User: My starting design is a 79-residue minibinder against an ArsC/Spx/MgsR family protein from Lactococcus garvieae.

Design: MTKEEKLERAEEKFNRVREVAKLGPDADKELAEAIAEFGEAVVEAAEDPEELKELLEAFKIHVLPILWDYRVMRKRAEQ

Target: MQNKTNRFIENRILIIRKMITLYYTLSSNSSKRALDWFQSRDIKVCKKRSFEVTREDLIRILLLSETGFSVFLKNRRNTGQEIKNKLDFIETLTFEEAVNYIVVHPEVMRFPITFDNKRLLVGFHIEEIRQFIPRGHRLHNNNNKK

How does it sit?

Reply: All structures and outcomes here are computed predictions, not measurements. The binder's three helices surround Phe8 in a target loop, while its Glu8 and Glu11 form salt bridges with target Arg7. Helix 3 continues past target Leu63 to a second patch, Ile90 through Phe95, where binder Trp68 and Asp69 pack and form hydrogen bonds. This design is the first baseline.

User: Is L64M an upgrade over the baseline for binding?

Reply: Yes, a predicted upgrade, and it becomes the baseline. On helix 3, Leu64 only grazes target Leu62 and Phe95, whereas methionine settles against Leu62. Its longer, flexible chain probably reaches that hydrophobic surface more easily.

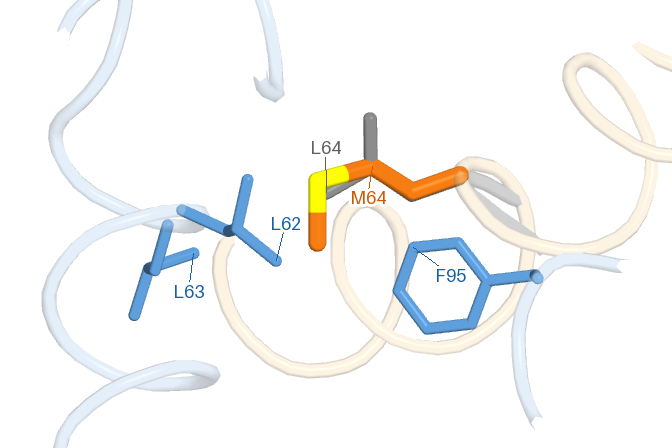
L64M is shown with the old side chain gray, the new one orange, and target Leu62, Leu63 and Phe95 blue. These views use one predicted model apiece and draw its polar contacts as dashes; only those that persist from model to model count as bonds in the text.

User: Does P65G+R71Q sacrifice binding strength?

Reply: Yes, predicted strength drops sharply, and no reliable pose emerges. Binder Pro65 rests on target Phe95, and binder Arg71 pairs with target Glu91. Losing the ring, the charge or both could be responsible.

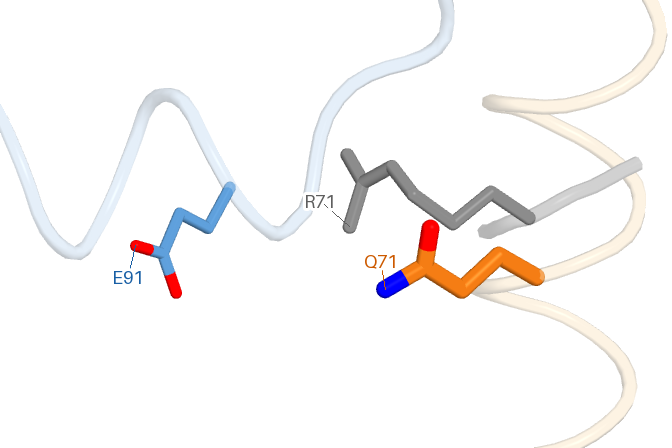
R71Q is shown beside target Glu91.

User: Is V72L likely to hurt the interaction?

Reply: No, it is expected to stay about the same. Leucine packs against target Thr92, Leu93 and Thr94, a loop that valine only brushes, but the added contact brings no clear benefit. The baseline keeps Val72.

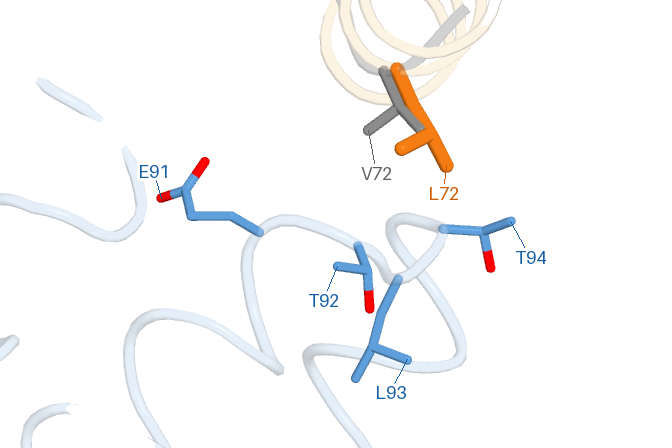
V72L appears with target Glu91 through Thr94.

User: Does L55M+A58S+F59Y favour binding or disfavour it?

Reply: The prediction disfavours it. Binder residue 55 moves from target Arg12 to Ile9, the serine adds a hydrogen bond to target Phe8's backbone, and the tyrosine finds no lasting partner. Helix 1 loses a salt bridge and backbone hydrogen bonds, which may outweigh that gain.

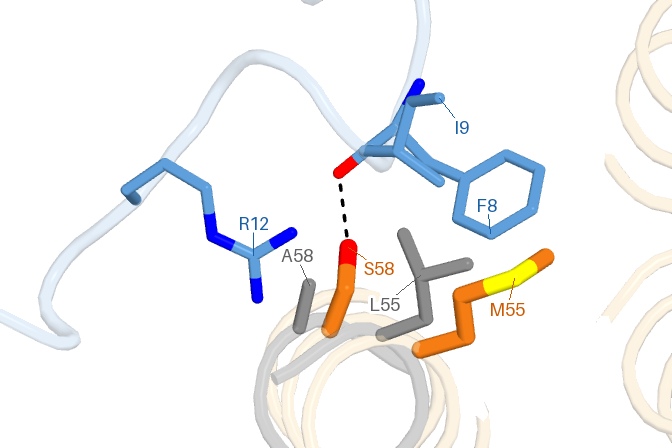
A58S and L55M appear with target Phe8, Ile9 and Arg12.

User: Does D69S+K75Y weaken or strengthen binding?

Reply: It greatly weakens predicted binding, leaving the pose uncertain. Binder Asp69 hydrogen-bonds to target Phe95's backbone, and binder Lys75 pairs with target Glu91. Serine may be too short and tyrosine lacks the charge, but their effects aren't separated.

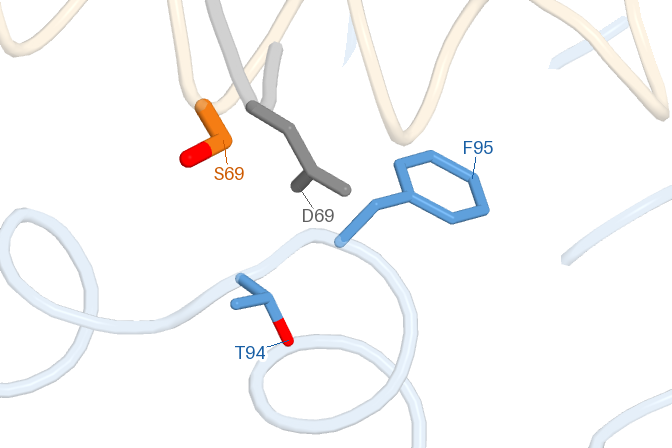
D69S is overlaid on the baseline pose beside target Thr94 and Phe95.

User: Is F14L an upgrade for binding?

Reply: No, it is a predicted sideways move and isn't kept. Leucine on helix 1 still meets target Phe8, so an aromatic ring seems unnecessary here, though contacts with target Ile9 and Leu63 drop away elsewhere.

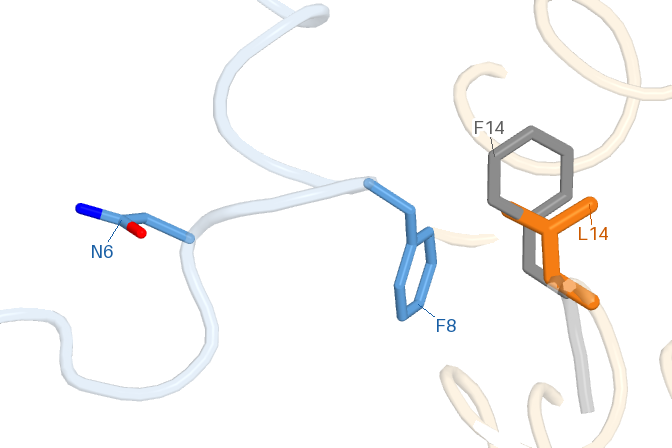
F14L is shown with target Asn6 and Phe8.

User: Does H62M sacrifice binding strength?

Reply: Yes, modelled strength falls. Binder His62 lies against target Phe8 and Asn11, while methionine keeps only Phe8. Helix 1 also loses contacts with target Arg7 and Phe8, suggesting that histidine helps seat this loop.

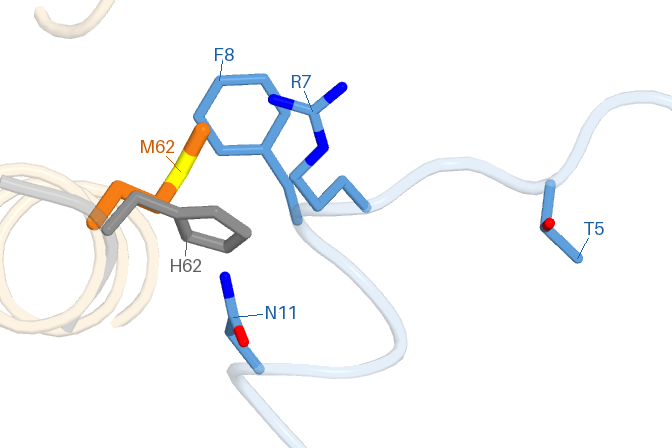
H62M appears with target Arg7, Phe8 and Asn11.

User: Is R18Y+H62Y+R71Y likely to hurt the interaction?

Reply: Yes, it is predicted to hurt badly, with no dependable pose. Tyrosines replace an arginine near target Asn6, the histidine against target Phe8, and the arginine paired with target Glu91. Added bulk or lost charge could matter, and no single mutation can be blamed.

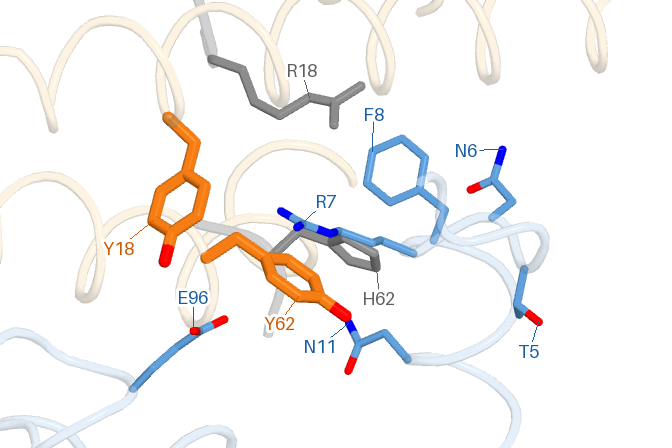
H62Y and R18Y appear with target Asn6, Phe8 and Asn11.

User: Does H62F favour binding or disfavour it?

Reply: It strongly disfavours predicted binding. Phenylalanine retains the packing with target Phe8 and Asn11, yet helix 1 again loses contacts with that loop. A ring alone seems insufficient, and histidine's smaller size or polar nitrogens may be what suits this site.

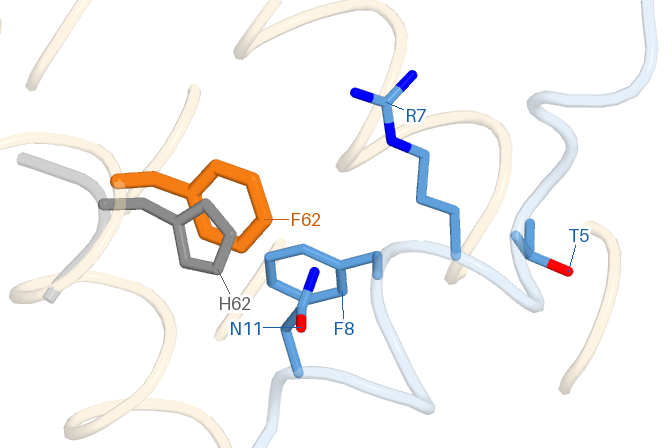
H62F is shown with target Arg7, Phe8 and Asn11.

User: Does F38Y+K60T weaken or strengthen binding?

Reply: It weakens computed binding greatly, and the pose shifts. On helix 2, tyrosine largely loses phenylalanine's contact with target Phe8, perhaps because its hydroxyl fits poorly. Threonine still meets target Leu63 but lacks lysine's hydrogen bonds to the Leu63 and Ser65 backbone. Either mutation could contribute.

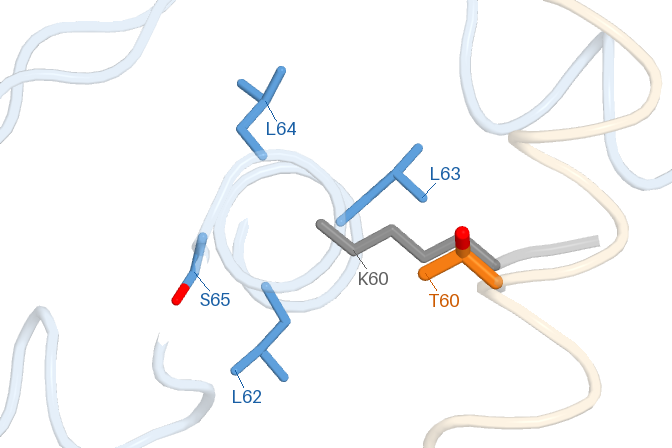
K60T appears with target Leu62 through Ser65.

User: Is V72I an upgrade for binding?

Reply: No, it is a predicted downgrade. Like valine, isoleucine only skims target Glu91 and Leu93, and it loses a faint contact with Thr92. Such small differences don't explain the decline.

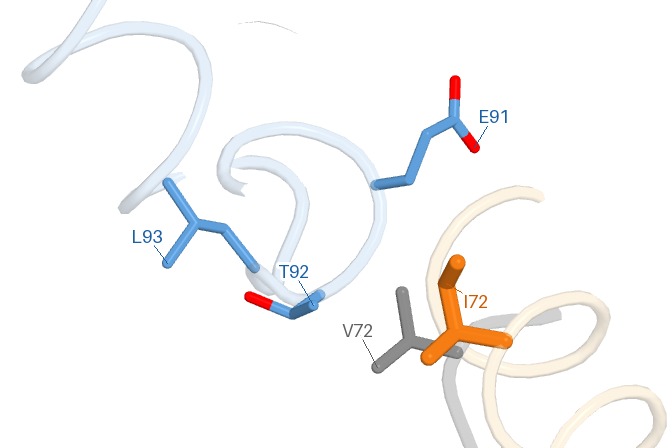
V72I is shown with target Glu91, Thr92 and Leu93.

User: Does E54V+E57D sacrifice binding strength?

Reply: No, predicted strength improves, and this becomes the baseline. Binder position 54 has no stable target contact either way, and the shorter Asp57 draws back from target Leu63. Binder His62 gains a hydrogen bond to target Phe8's backbone, but other contacts fade, so the cause is unclear.

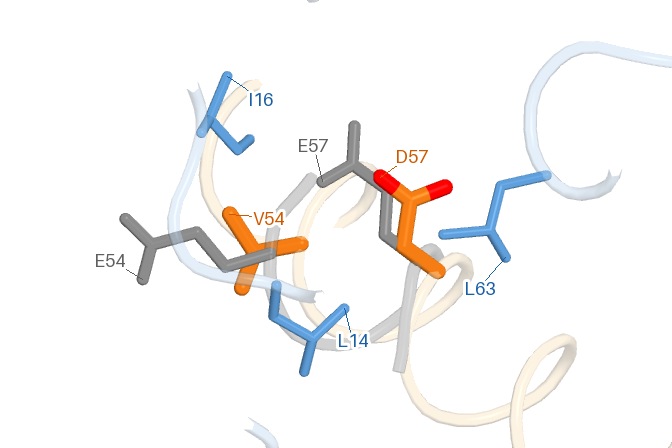
E57D and E54V appear with target Leu14, Ile16 and Leu63.

User: Is I61V likely to hurt the interaction?

Reply: No, the modelled interaction stays about the same, and the baseline keeps Ile61. Isoleucine touches target Asn11, Ile13, Leu14 and Leu63, while the smaller valine keeps only Ile13. That extra reach appears dispensable.

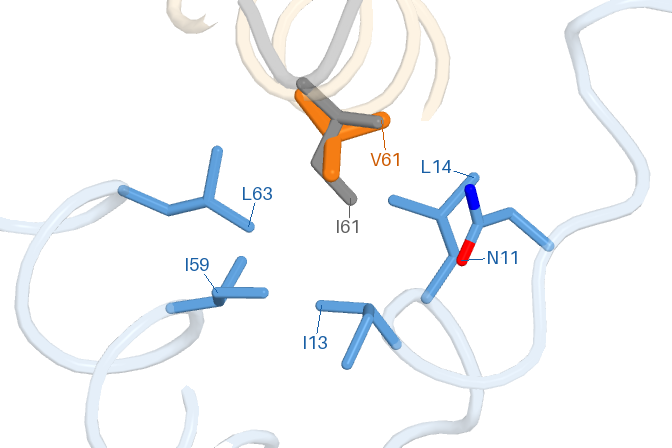
I61V is shown with target Asn11, Ile13, Leu14 and Leu63.

User: Does D69V favour binding or disfavour it?

Reply: The prediction heavily disfavours it and gives no trustworthy pose. Aspartate rests against target Thr94 and hydrogen-bonds to the backbone of Phe95. Valine's side chain cannot form such a bond, so this position probably serves as a polar anchor.

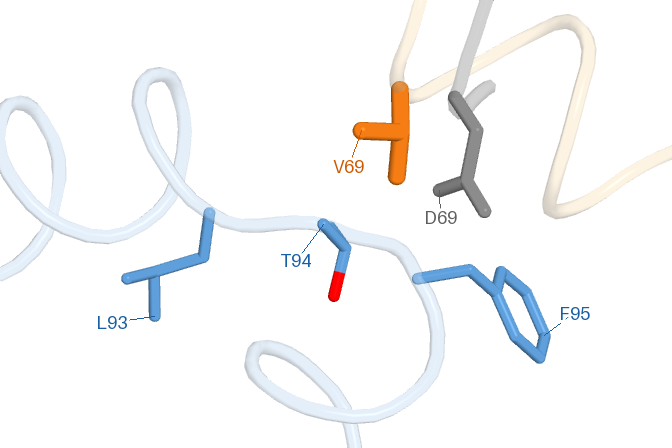
D69V is overlaid on the baseline pose near target Leu93, Thr94 and Phe95.

User: Does K53Q+L55A+K60L weaken or strengthen binding?

Reply: It weakens predicted binding. Binder positions 53 and 55 lose light contacts with target Asn117 and Ile9, while the new leucine still meets target Leu63. Binder Glu11 and His62 lose their hydrogen bonds to target Phe8, suggesting a less securely held loop.

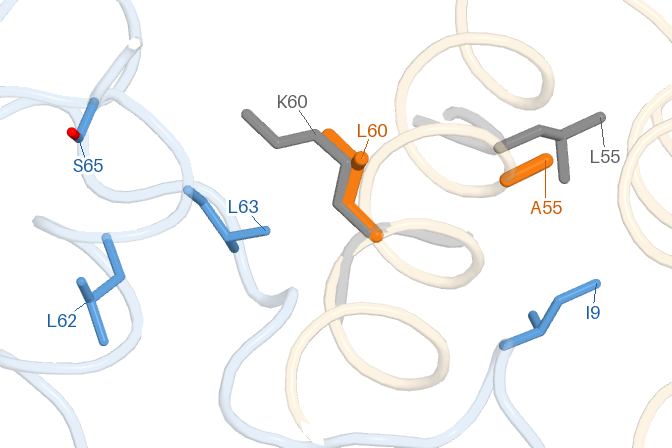
K60L and L55A appear with target Ile9 and Leu63.

User: Is A10V+F14L+V72L an upgrade for binding?

Reply: Yes, a computed upgrade, and it becomes the baseline. Binder Val10 offers target Phe8 a larger hydrophobic group, binder Leu14 stays peripheral, and binder Leu72 reaches target Thr92 through Thr94. F14L and V72L are each neutral on an earlier baseline, so the gain may reflect A10V or the combination.

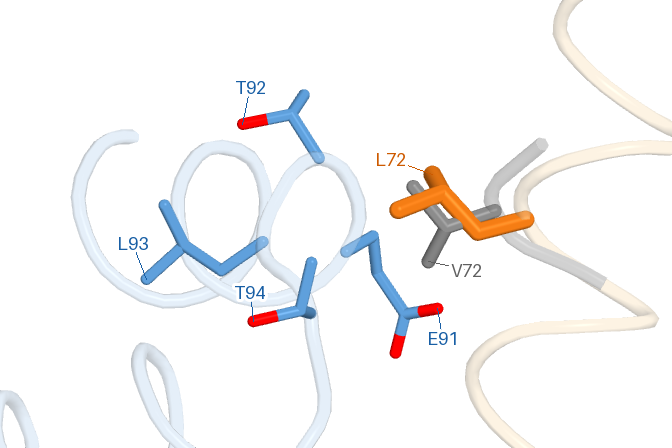
V72L is shown beside target Glu91 through Thr94.

User: Does A58G+R71Q+E78A sacrifice binding strength?

Reply: No, predicted strength is roughly preserved, and the baseline stands. Glycine gives up most of alanine's packing with target Phe8 and Leu14, while binder positions 71 and 78 lack stable target contacts before and after. A new hydrogen bond from binder Lys75 to target Glu91's backbone may compensate.

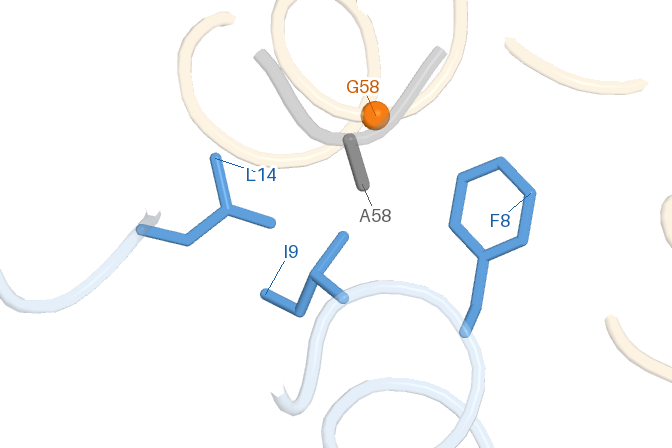
A58G appears with target Phe8, Ile9 and Leu14.

User: Is R71Q alone likely to hurt the interaction?

Reply: Yes, it is expected to hurt severely, with no reliable pose. Binder Arg71 has no persistent target partner in this baseline, so contacts don't explain the loss. The same mutation is tolerated alongside A58G+E78A, suggesting that context matters.

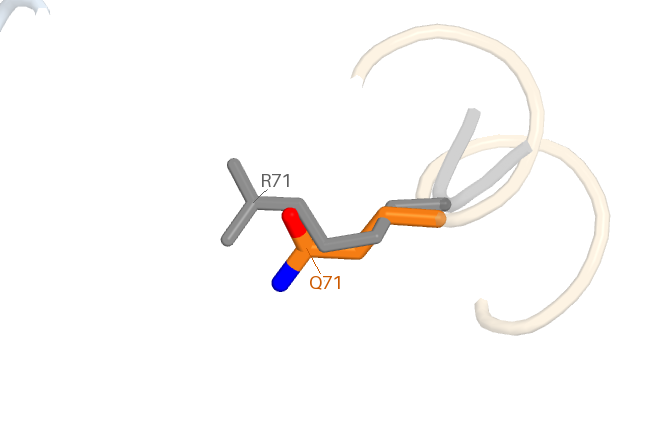
R71Q is overlaid on the baseline pose, with no target residue close enough to draw.

User: Which design is best overall, and what does this target want?

Reply: The best carries A10V+F14L+E54V+E57D+L64M+V72L. It is predicted to bind far better than the start, with a confidently modelled interface.

Its sequence: MTKEEKLERVEEKLNRVREVAKLGPDADKELAEAIAEFGEAVVEAAEDPEELKVLLDAFKIHVMPILWDYRLMRKRAEQ

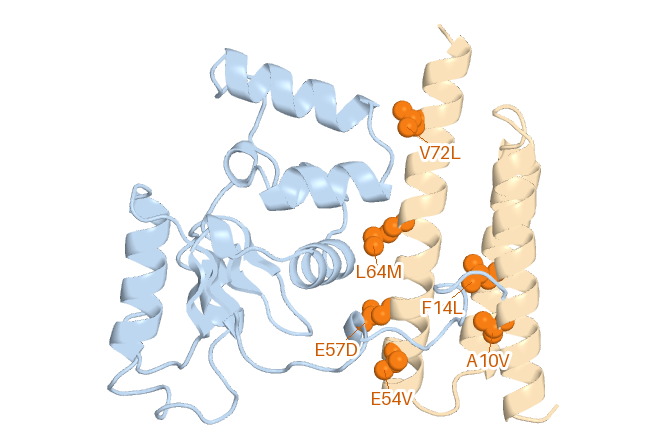
The final complex shows the target pale blue, the binder pale orange and the mutated side chains as orange spheres.

The predictions favour a hydrophobic pocket around target Phe8, built from binder Val10, Phe38, Val42, Leu55 and Ala58. Binder His62 hydrogen-bonds to that loop's backbone, and binder Glu11 pairs with target Arg7. In the middle, they favour flexible Met64 on the binder against target Leu62 and Phe95, with isoleucine or valine at binder position 61.

Along target Glu91 through Phe95, the favoured binder combines packing from Pro65, Trp68 and Leu72 with hydrogen bonds to the target backbone from Trp68, Asp69 and Arg76, plus a salt bridge from Lys75.

The predictions argue against methionine or phenylalanine at binder position 62, valine at 69, isoleucine at 72 and R71Q alone. Changes at 38, 55, 60, 65 and 75 also fare poorly, though they appear only in combinations.